Design review of a minibinder against a bacterial RiboL-PSP-HEPN domain-containing protein

A cysteine on a helix, with a phenylalanine beside it and a loop leucine nearby, marked the site on the target, a bacterial RiboL-PSP-HEPN domain-containing protein. Lysines and glutamates bordered this largely hydrophobic patch. No experiment stood behind the structures or binding outcomes described here; all were predictions.

Target sequence: MYPVKLGYDEAVRRIRALIHNGHHAEALVTSVFTIEKTLRRVLRALVILAGFPSTQATVLMGKFDGMDKVKQIWECFDPQLEKLSNFVAPATLQAIAETQTMRNKLVHGSQVFALGKCKDEAERALRALDDLRQTMEDRYGYDGWTKIKARKTSALHLDPRVKVARNLTPASTRARARAARAR

Starting binder, 64 residues: MDEAIERLFEEFLTEYRRVRKEFERNPGSSDSEEGREAIARASREFLARLRAVLFPYERRERRR

Structure prediction before any mutation:
Amino acid sequence: MYPVKLGYDEAVRRIRALIHNGHHAEALVTSVFTIEKTLRRVLRALVILAGFPSTQATVLMGKFDGMDKVKQIWECFDPQLEKLSNFVAPATLQAIAETQTMRNKLVHGSQVFALGKCKDEAERALRALDDLRQTMEDRYGYDGWTKIKARKTSALHLDPRVKVARNLTPASTRARARAARAR
Amino acid sequence: MDEAIERLFEEFLTEYRRVRKEFERNPGSSDSEEGREAIARASREFLARLRAVLFPYERRERRR
């Protein structure tokens, strides 16, 4: 079976099925999880681009507890050292934060009146997810999902078959060296 | 240890913000290339130190 259809489209389709079947709280929880997964996948790719092999990148990602920490340290790995707030639309970041807060309240199991609100916030989270994904694709050429399903394109510069540096800084060093040489 | 990692992030962000402020405050300064090189040097140092803290027993892989 070709894994292309297990990526972003399938994740969204499953969330929309939850909404269609009246499982609105689950749809919101899953939408927020999918947003965090998108951020983590993109950040992990940026860590790899910075020169860490994939096993080390995975260990490092494990040190970042929760979506808030991932957002806080984003600028350390962005190739231009920019915060998320510098290039993600403010409305999208606000939607992500507010839907995350709503998800946390739902984990306490208290919001029966929130069924219609859960639906609205799940749909808001899906719109924020789509804008976030497009923003990541535009900025990095990688949206957290497409490159995995499209293994036909080259992996990041740390493909083991690419004989660049033996140490752990081939791609980020090349980008910065190119910038330094542009005198 | 997590405290060592947090300190490395804070040290890098502090140095990066210092250099970036200097670069932005002096647009058209002849030192814009120096600012970029200072950031690149700080970034290389940060990444090397971070790797050393996370993987203190890493051995260099032999060339294939």
């Amino acid at each position: 079976m070709y894994p292309v259809k297990l990526g972003y489209d399938e994740a969204v389709r499953r969330i929309r099925a939850l909404i269609h079947n009246g499982h609105h709280a689950e749809a919101l929880v899953t939408s927020v999880f999918t947003i965090e997964k998108t951020l983590r996948r993109v950040l992990r790719a940026l860590v790899i681009l910075a020169g860490f092999p994939s096993t080390q990148a995975t260990v490092l990602m494990g040190k970042f507890d929760g979506m808030d920490k991932v957002k806080q340290i984003w600028e350390c790995f962005d190739p231009q050292l920019e915060k998320l707030s510098n290039f993600v639309a403010p409305a999208t970041l606000q939607a992500i934060a507010e839907t995350q807060t709503m998800r946390n309240k739902l984990v306490h199991g208290s919001q029966v009146f929130a069924l219609g609100k859960c639906k609205d916030e799940a749909e808001r989270a899906l719109r924020a997810l789509d804008d976030l994904r497009q923003t990541m694709e535009d900025r990095y050429g990688y949206d957290g999902w497409t490159k995995i399903k499209a293994r036909k394109t080259s992996a990041l510069h740390l493909d083991p078959r690419v004989k660049v540096a033996r140490n752990l800084t081939p791609a980020s060093t090349r980008a910065r060296a190119r910038a330094a040489r542009a005198r | 240890m997590d405290e060592a990692i947090e300190r490395l992030f804070e040290e890098f962000l502090t140095e990066y913000r210092r250099v970036r402020k200097e670069f932005e405050r002096n647009p058209g300064s002849s030192d814009s290339e120096e600012g970029r090189e200072a950031i690149a040097r700080a970034s290389r140092e940060f990444l090397a130190r971070l790797r050393a803290v996370l993987f203190p027993y890493e051995r260099r892989e032999r060339r294939r």

The binder met the site mainly through its first two helices. Each variant was made from, and compared with, the reference, meaning the best design up to that point.

1. Leu54Ser replaced a leucine in binder helix 2 that lay against target Leu60 and Lys63. The variant showed a loss of predicted affinity. It could not be placed reliably on the target, probably because a small, polar serine could not cover the leucine and the hydrocarbon stem of the lysine.

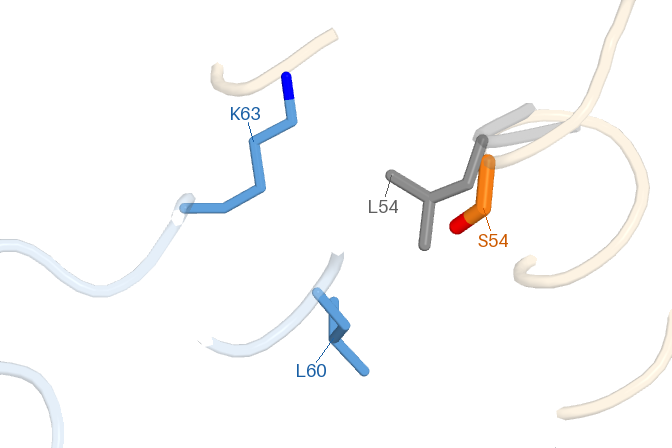
Leu54Ser is overlaid on the reference pose, with the old side chain gray, the new one orange, and target Leu60 and Lys63 blue. Dashes in these pictures mark polar contacts in a single prediction; only those that persist from model to model count as bonds in the text.

2. Phe12Leu removed a helix 1 ring that touched target Cys76 and Leu81, while Glu33Asp and Ser43Gly changed helix 2 residues without steady contacts. Against the reference, predicted binding was judged worse. No dependable complex emerged. Reduced coverage by leucine or a helix loosened by glycine could each have been responsible.

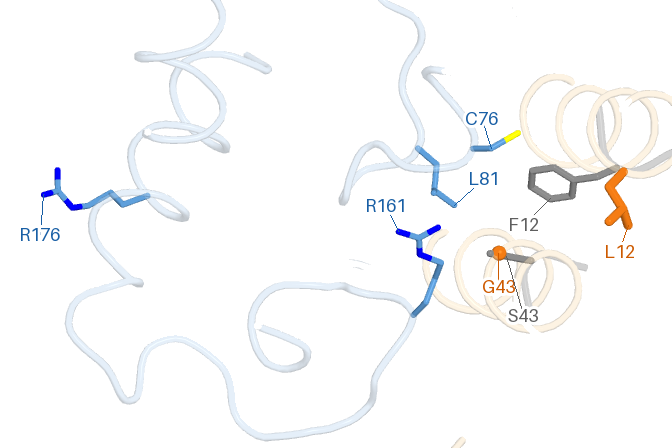
Phe12Leu and Ser43Gly are shown with target Cys76, Leu81, Arg161 and Arg176.

3. Asp2Tyr in helix 1, Glu37Asp in helix 2 and Arg63Val in the tail altered binder residues with no consistent target partner. Together they seemed to diminish predicted affinity sharply. The binding mode became uncertain, and the earlier contacts did not explain the loss.

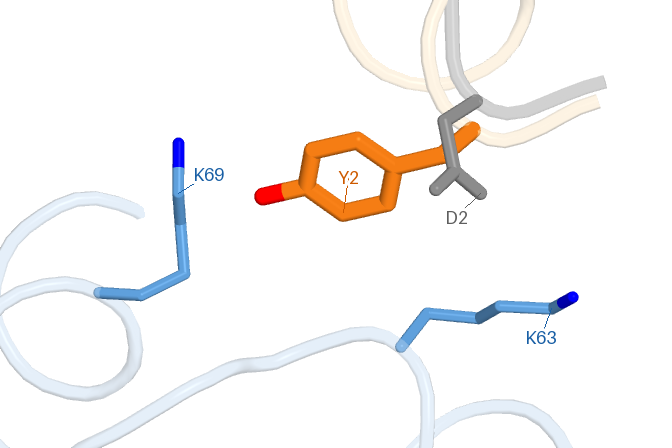
Asp2Tyr is overlaid on the reference pose beside target Lys63 and Lys69.

4. Phe9Val shrank a helix 1 residue seated against target Phe64, Ile73 and Phe77. With it came Arg51Val in helix 2, where arginine touched target Phe52, and Glu58Arg in helix 3, where glutamate hydrogen-bonded to target Gln56. The result was a loss of predicted affinity, with no reliable placement. Valine may have left the aromatic cluster underfilled, although no mutation was tested alone.

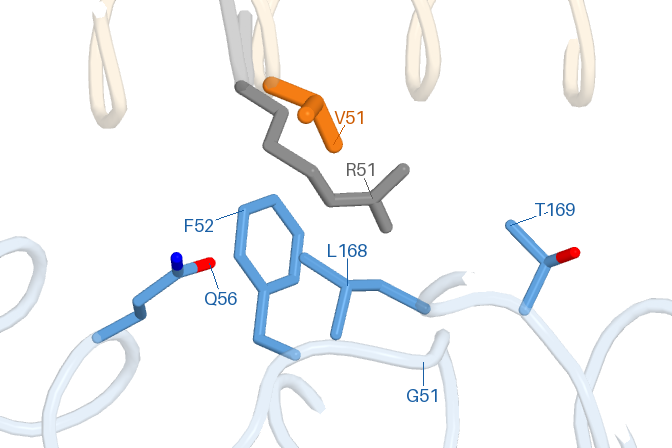
Arg51Val is overlaid on the reference pose near target Gly51, Phe52 and Gln56.

5. Phe9Trp enlarged the binder ring facing target Phe64, Ile73 and Phe77, Arg51Phe replaced the arginine beside target Phe52, and Glu33Lys reversed a charge that had no steady partner. Modelled binding was judged far worse than that of the reference. New contacts could not be assigned. Tryptophan may have been too bulky for the cluster, but the other mutations could also have contributed.

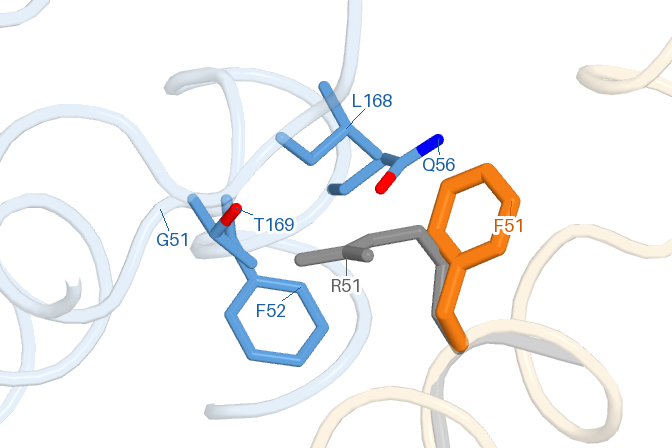
Arg51Phe is overlaid on the reference pose near target Gly51, Phe52 and Gln56.

6. Leu13Trp changed a helix 1 leucine that rested on target Glu75 and Cys76. The mutation seemed to diminish predicted affinity. The binder's position was left in doubt, plausibly because the broad indole ring did not fit where leucine had met the target helix.

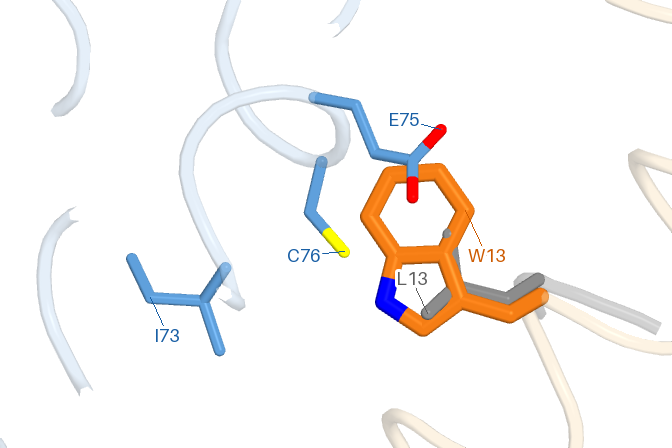
Leu13Trp is overlaid on the reference pose with target Ile73, Glu75 and Cys76.

7. Leu13Met exchanged the same leucine, against target Glu75 and Cys76, for a flexible, unbranched side chain of similar size. This gave a loss of predicted affinity and no trustworthy pose. Since methionine was also hydrophobic, the position probably depended on leucine's particular shape.

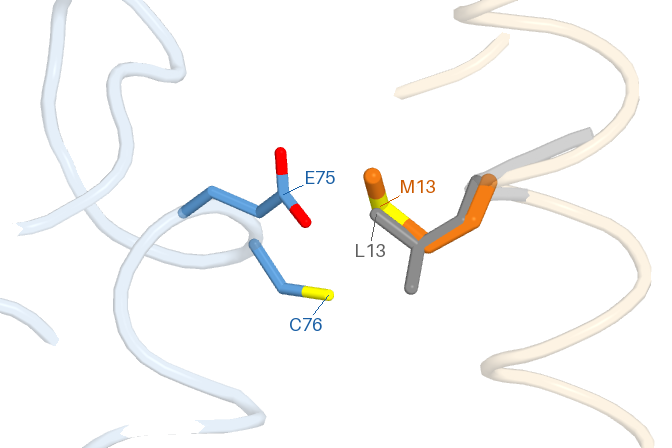
Leu13Met is overlaid on the reference pose with target Glu75 and Cys76.

8. Phe12Tyr added a hydroxyl to the binder ring touching target Cys76 and Leu81. Arg20Lys changed a helix 1 residue that grazed target Leu81 and Asn86, and Phe55Asp removed a loop ring lying against target Phe52, Gln56 and Val59. Predicted binding was judged better, and this variant became the reference, carrying all three mutations forward. The pose shifted: Tyr12 kept target Cys76, while Lys20 only brushed target Asn86 and Asp55 only brushed target Gln56. Binder Asp2 gained a salt bridge to target Lys63, and binder Phe9 reached target Cys76. Salt bridges from binder Glu6 to target Lys69 and binder Arg17 to target Glu75 disappeared, as did that arginine's close approach to the like-charged target Lys83. The new seating may have outweighed the lost contacts, but no single mutation could be credited.

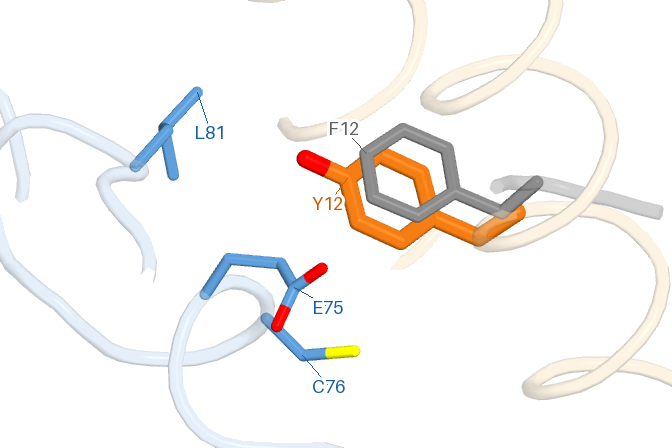
Phe12Tyr is shown with target Glu75, Cys76 and Leu81.

9. Arg44Gln neutralized a helix 2 residue that made no lasting contact with the target. The variant showed a loss of predicted affinity. Glutamine found no steady partner either, so the contacts offered no explanation.

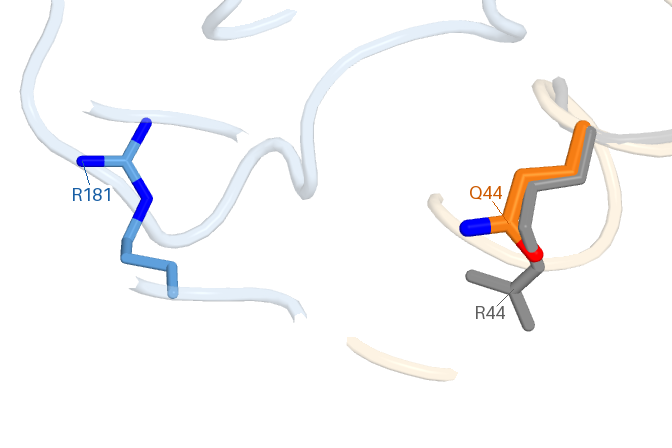
Arg44Gln is shown with target Arg181.

10. Phe9Tyr added a hydroxyl to the binder ring among target Phe64, Ile73, Cys76 and Phe77. Arg51Asn shortened a side chain that touched target Gly51 and Phe52 and hydrogen-bonded to the glycine's backbone, while Glu37Gln changed one without steady contacts. Computed binding was judged far worse, and the complex was poorly defined. Burial of a hydroxyl among hydrophobic residues and loss of arginine's reach were both plausible causes.

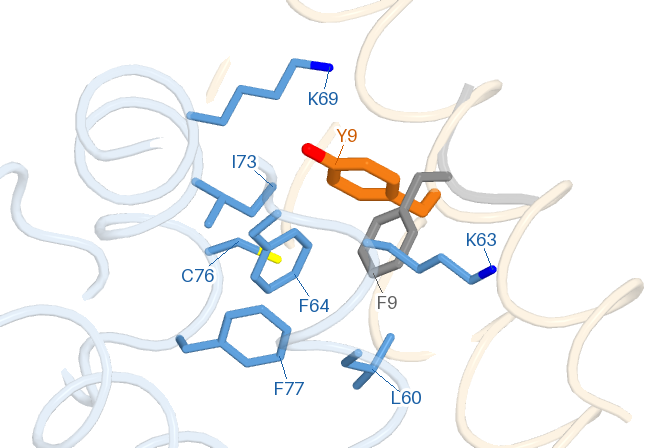
Phe9Tyr is shown among target residues including Phe64, Ile73, Cys76 and Phe77.

11. Leu13Val shortened the binder leucine on target Glu75 and Cys76, while Arg36Met and Glu37Leu removed helix 2 charges with no regular target partners. The combination seemed to diminish predicted affinity greatly. No credible pose remained. Valine's shorter reach and weaker helix preference fitted the earlier results at position 13, though its share of the loss was unknown.

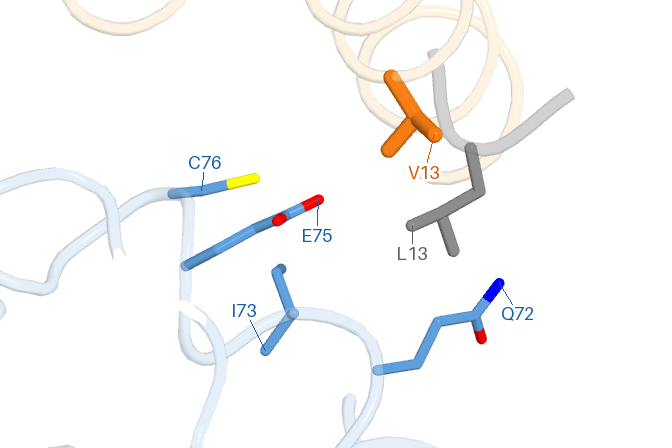
Leu13Val is shown with target Gln72, Ile73, Glu75 and Cys76.

12. Phe46Gln replaced a helix 2 ring that met target Cys76, alongside Glu37Trp and Arg60Gln at binder positions lacking steady contacts. The variant showed a large loss of predicted affinity, and its placement was unreliable. Polar glutamine may have weakened the hydrophobic cover over the cysteine, although the new tryptophan could also have interfered.

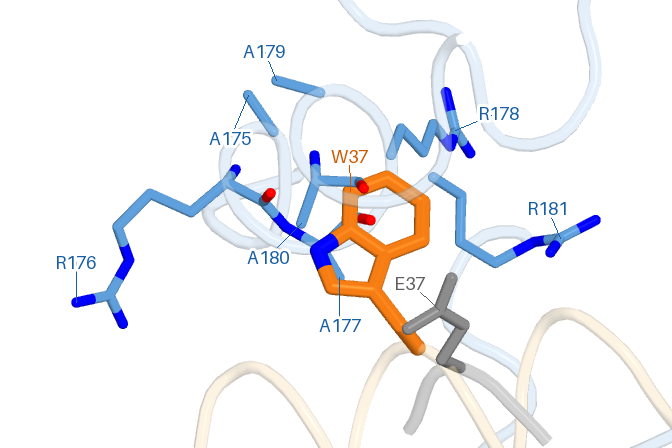
Glu37Trp is overlaid on the reference pose beside target Ala175 through Arg181.

13. Phe9Ser removed the binder ring from the cluster around target Phe64 and Phe77. Ser43Trp enlarged a residue that now touched target Leu81, and Asp55Glu lengthened one that skimmed target Gln56. Against the reference, predicted binding was judged far worse. The new contacts were uncertain, but an emptied hydrophobic cluster or crowding at target Leu81 could have accounted for the result.

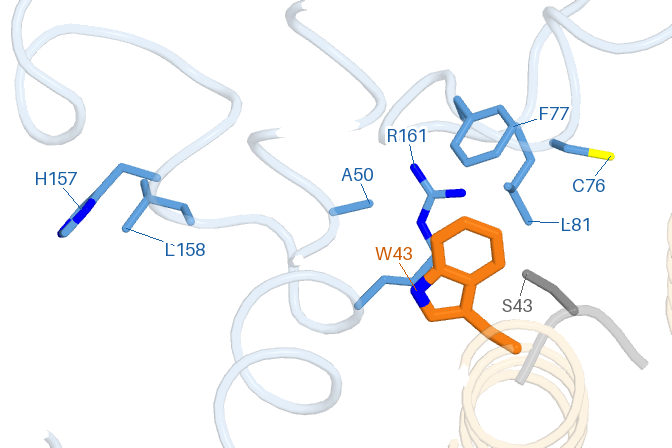
Ser43Trp is shown with target residues including Cys76, Phe77 and Leu81.

14. Ile5Ala trimmed a helix 1 residue in only light contact with target Leu60 and Lys63. It seemed to diminish predicted affinity sharply, leaving no well-defined complex. Such slight contacts did not explain so large an effect; isoleucine may also have braced the binder's own helices.

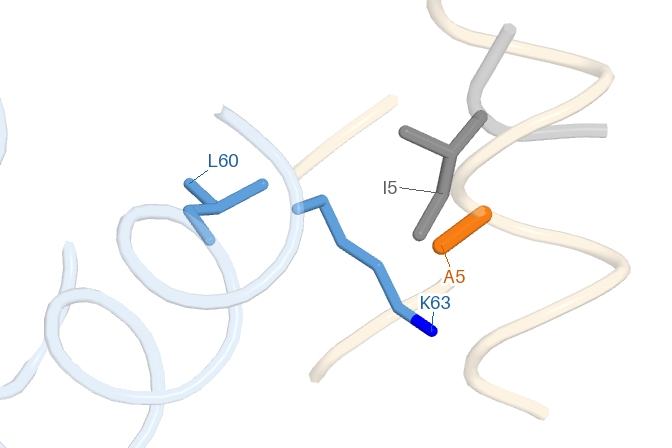
Ile5Ala is shown with target Leu60 and Lys63.

15. Ile39Leu moved the branch point of a helix 2 side chain resting against target Leu81. Predicted binding was judged far better, and the mutation was kept. Leu39 touched the same target residue, so the gain probably came from a closer fit or from leucine's stronger helix preference. In the resulting model, binder Glu6 again formed a salt bridge with target Lys69.

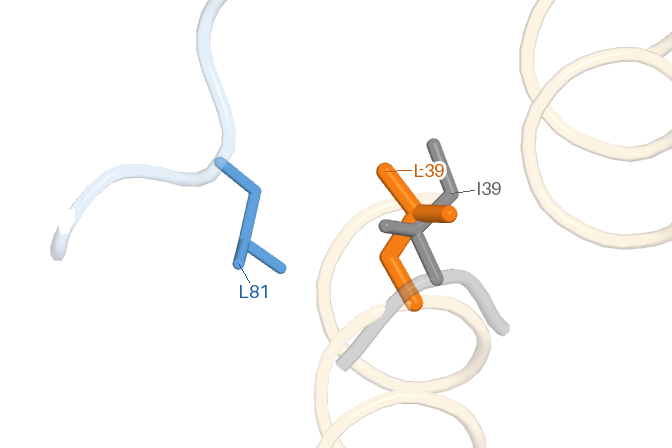
Ile39Leu is shown with target Leu81.

Variant 15 was the best design overall, carrying Phe12Tyr, Arg20Lys, Ile39Leu and Phe55Asp. Its interface was modelled with confidence, and its predicted binding was far better than that of the starting design.

Final sequence: MDEAIERLFEEYLTEYRRVKKEFERNPGSSDSEEGREALARASREFLARLRAVLDPYERRERRR

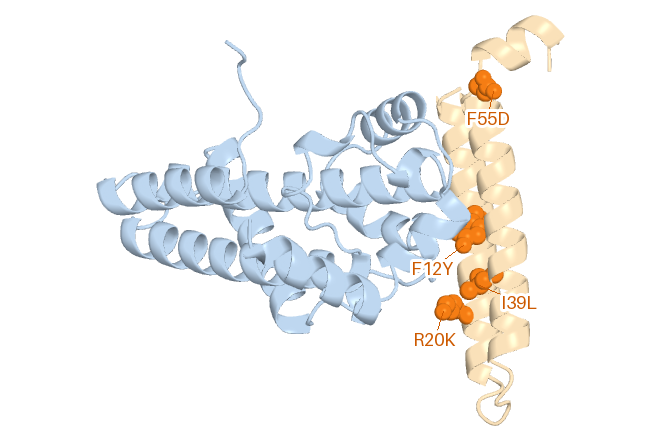
The final complex is shown with the target pale blue, the binder pale orange, and side chains that differ from the start as orange spheres.

The predictions favored a closely fitted hydrophobic face over target Cys76, Phe77 and Leu81. On the binder, this meant phenylalanine at positions 9 and 46, an aromatic ring at 12, and leucine at 13 and 39. Binder Tyr16 hydrogen-bonded to the backbone of target Leu81, with the binder's small Ser43 alongside. Binder Leu47, Leu50 and Leu54 covered the adjoining patch around target Phe52 and Leu60. At the rim, binder Asp2 and Glu6 paired with target Lys63 and Lys69, and binder Arg51 reached the target backbone.

Single mutations supported Ile5, Leu13, Leu39, Arg44 and Leu54 in the binder; the other preferences rested on combined mutations or modelled contacts alone. The predictions disfavored resizing the central hydrophobic residues or making them polar, although aspartate was accepted at loop position 55 in combination with other mutations. They also favored keeping Ile5 and Arg44, however little those residues touched the target.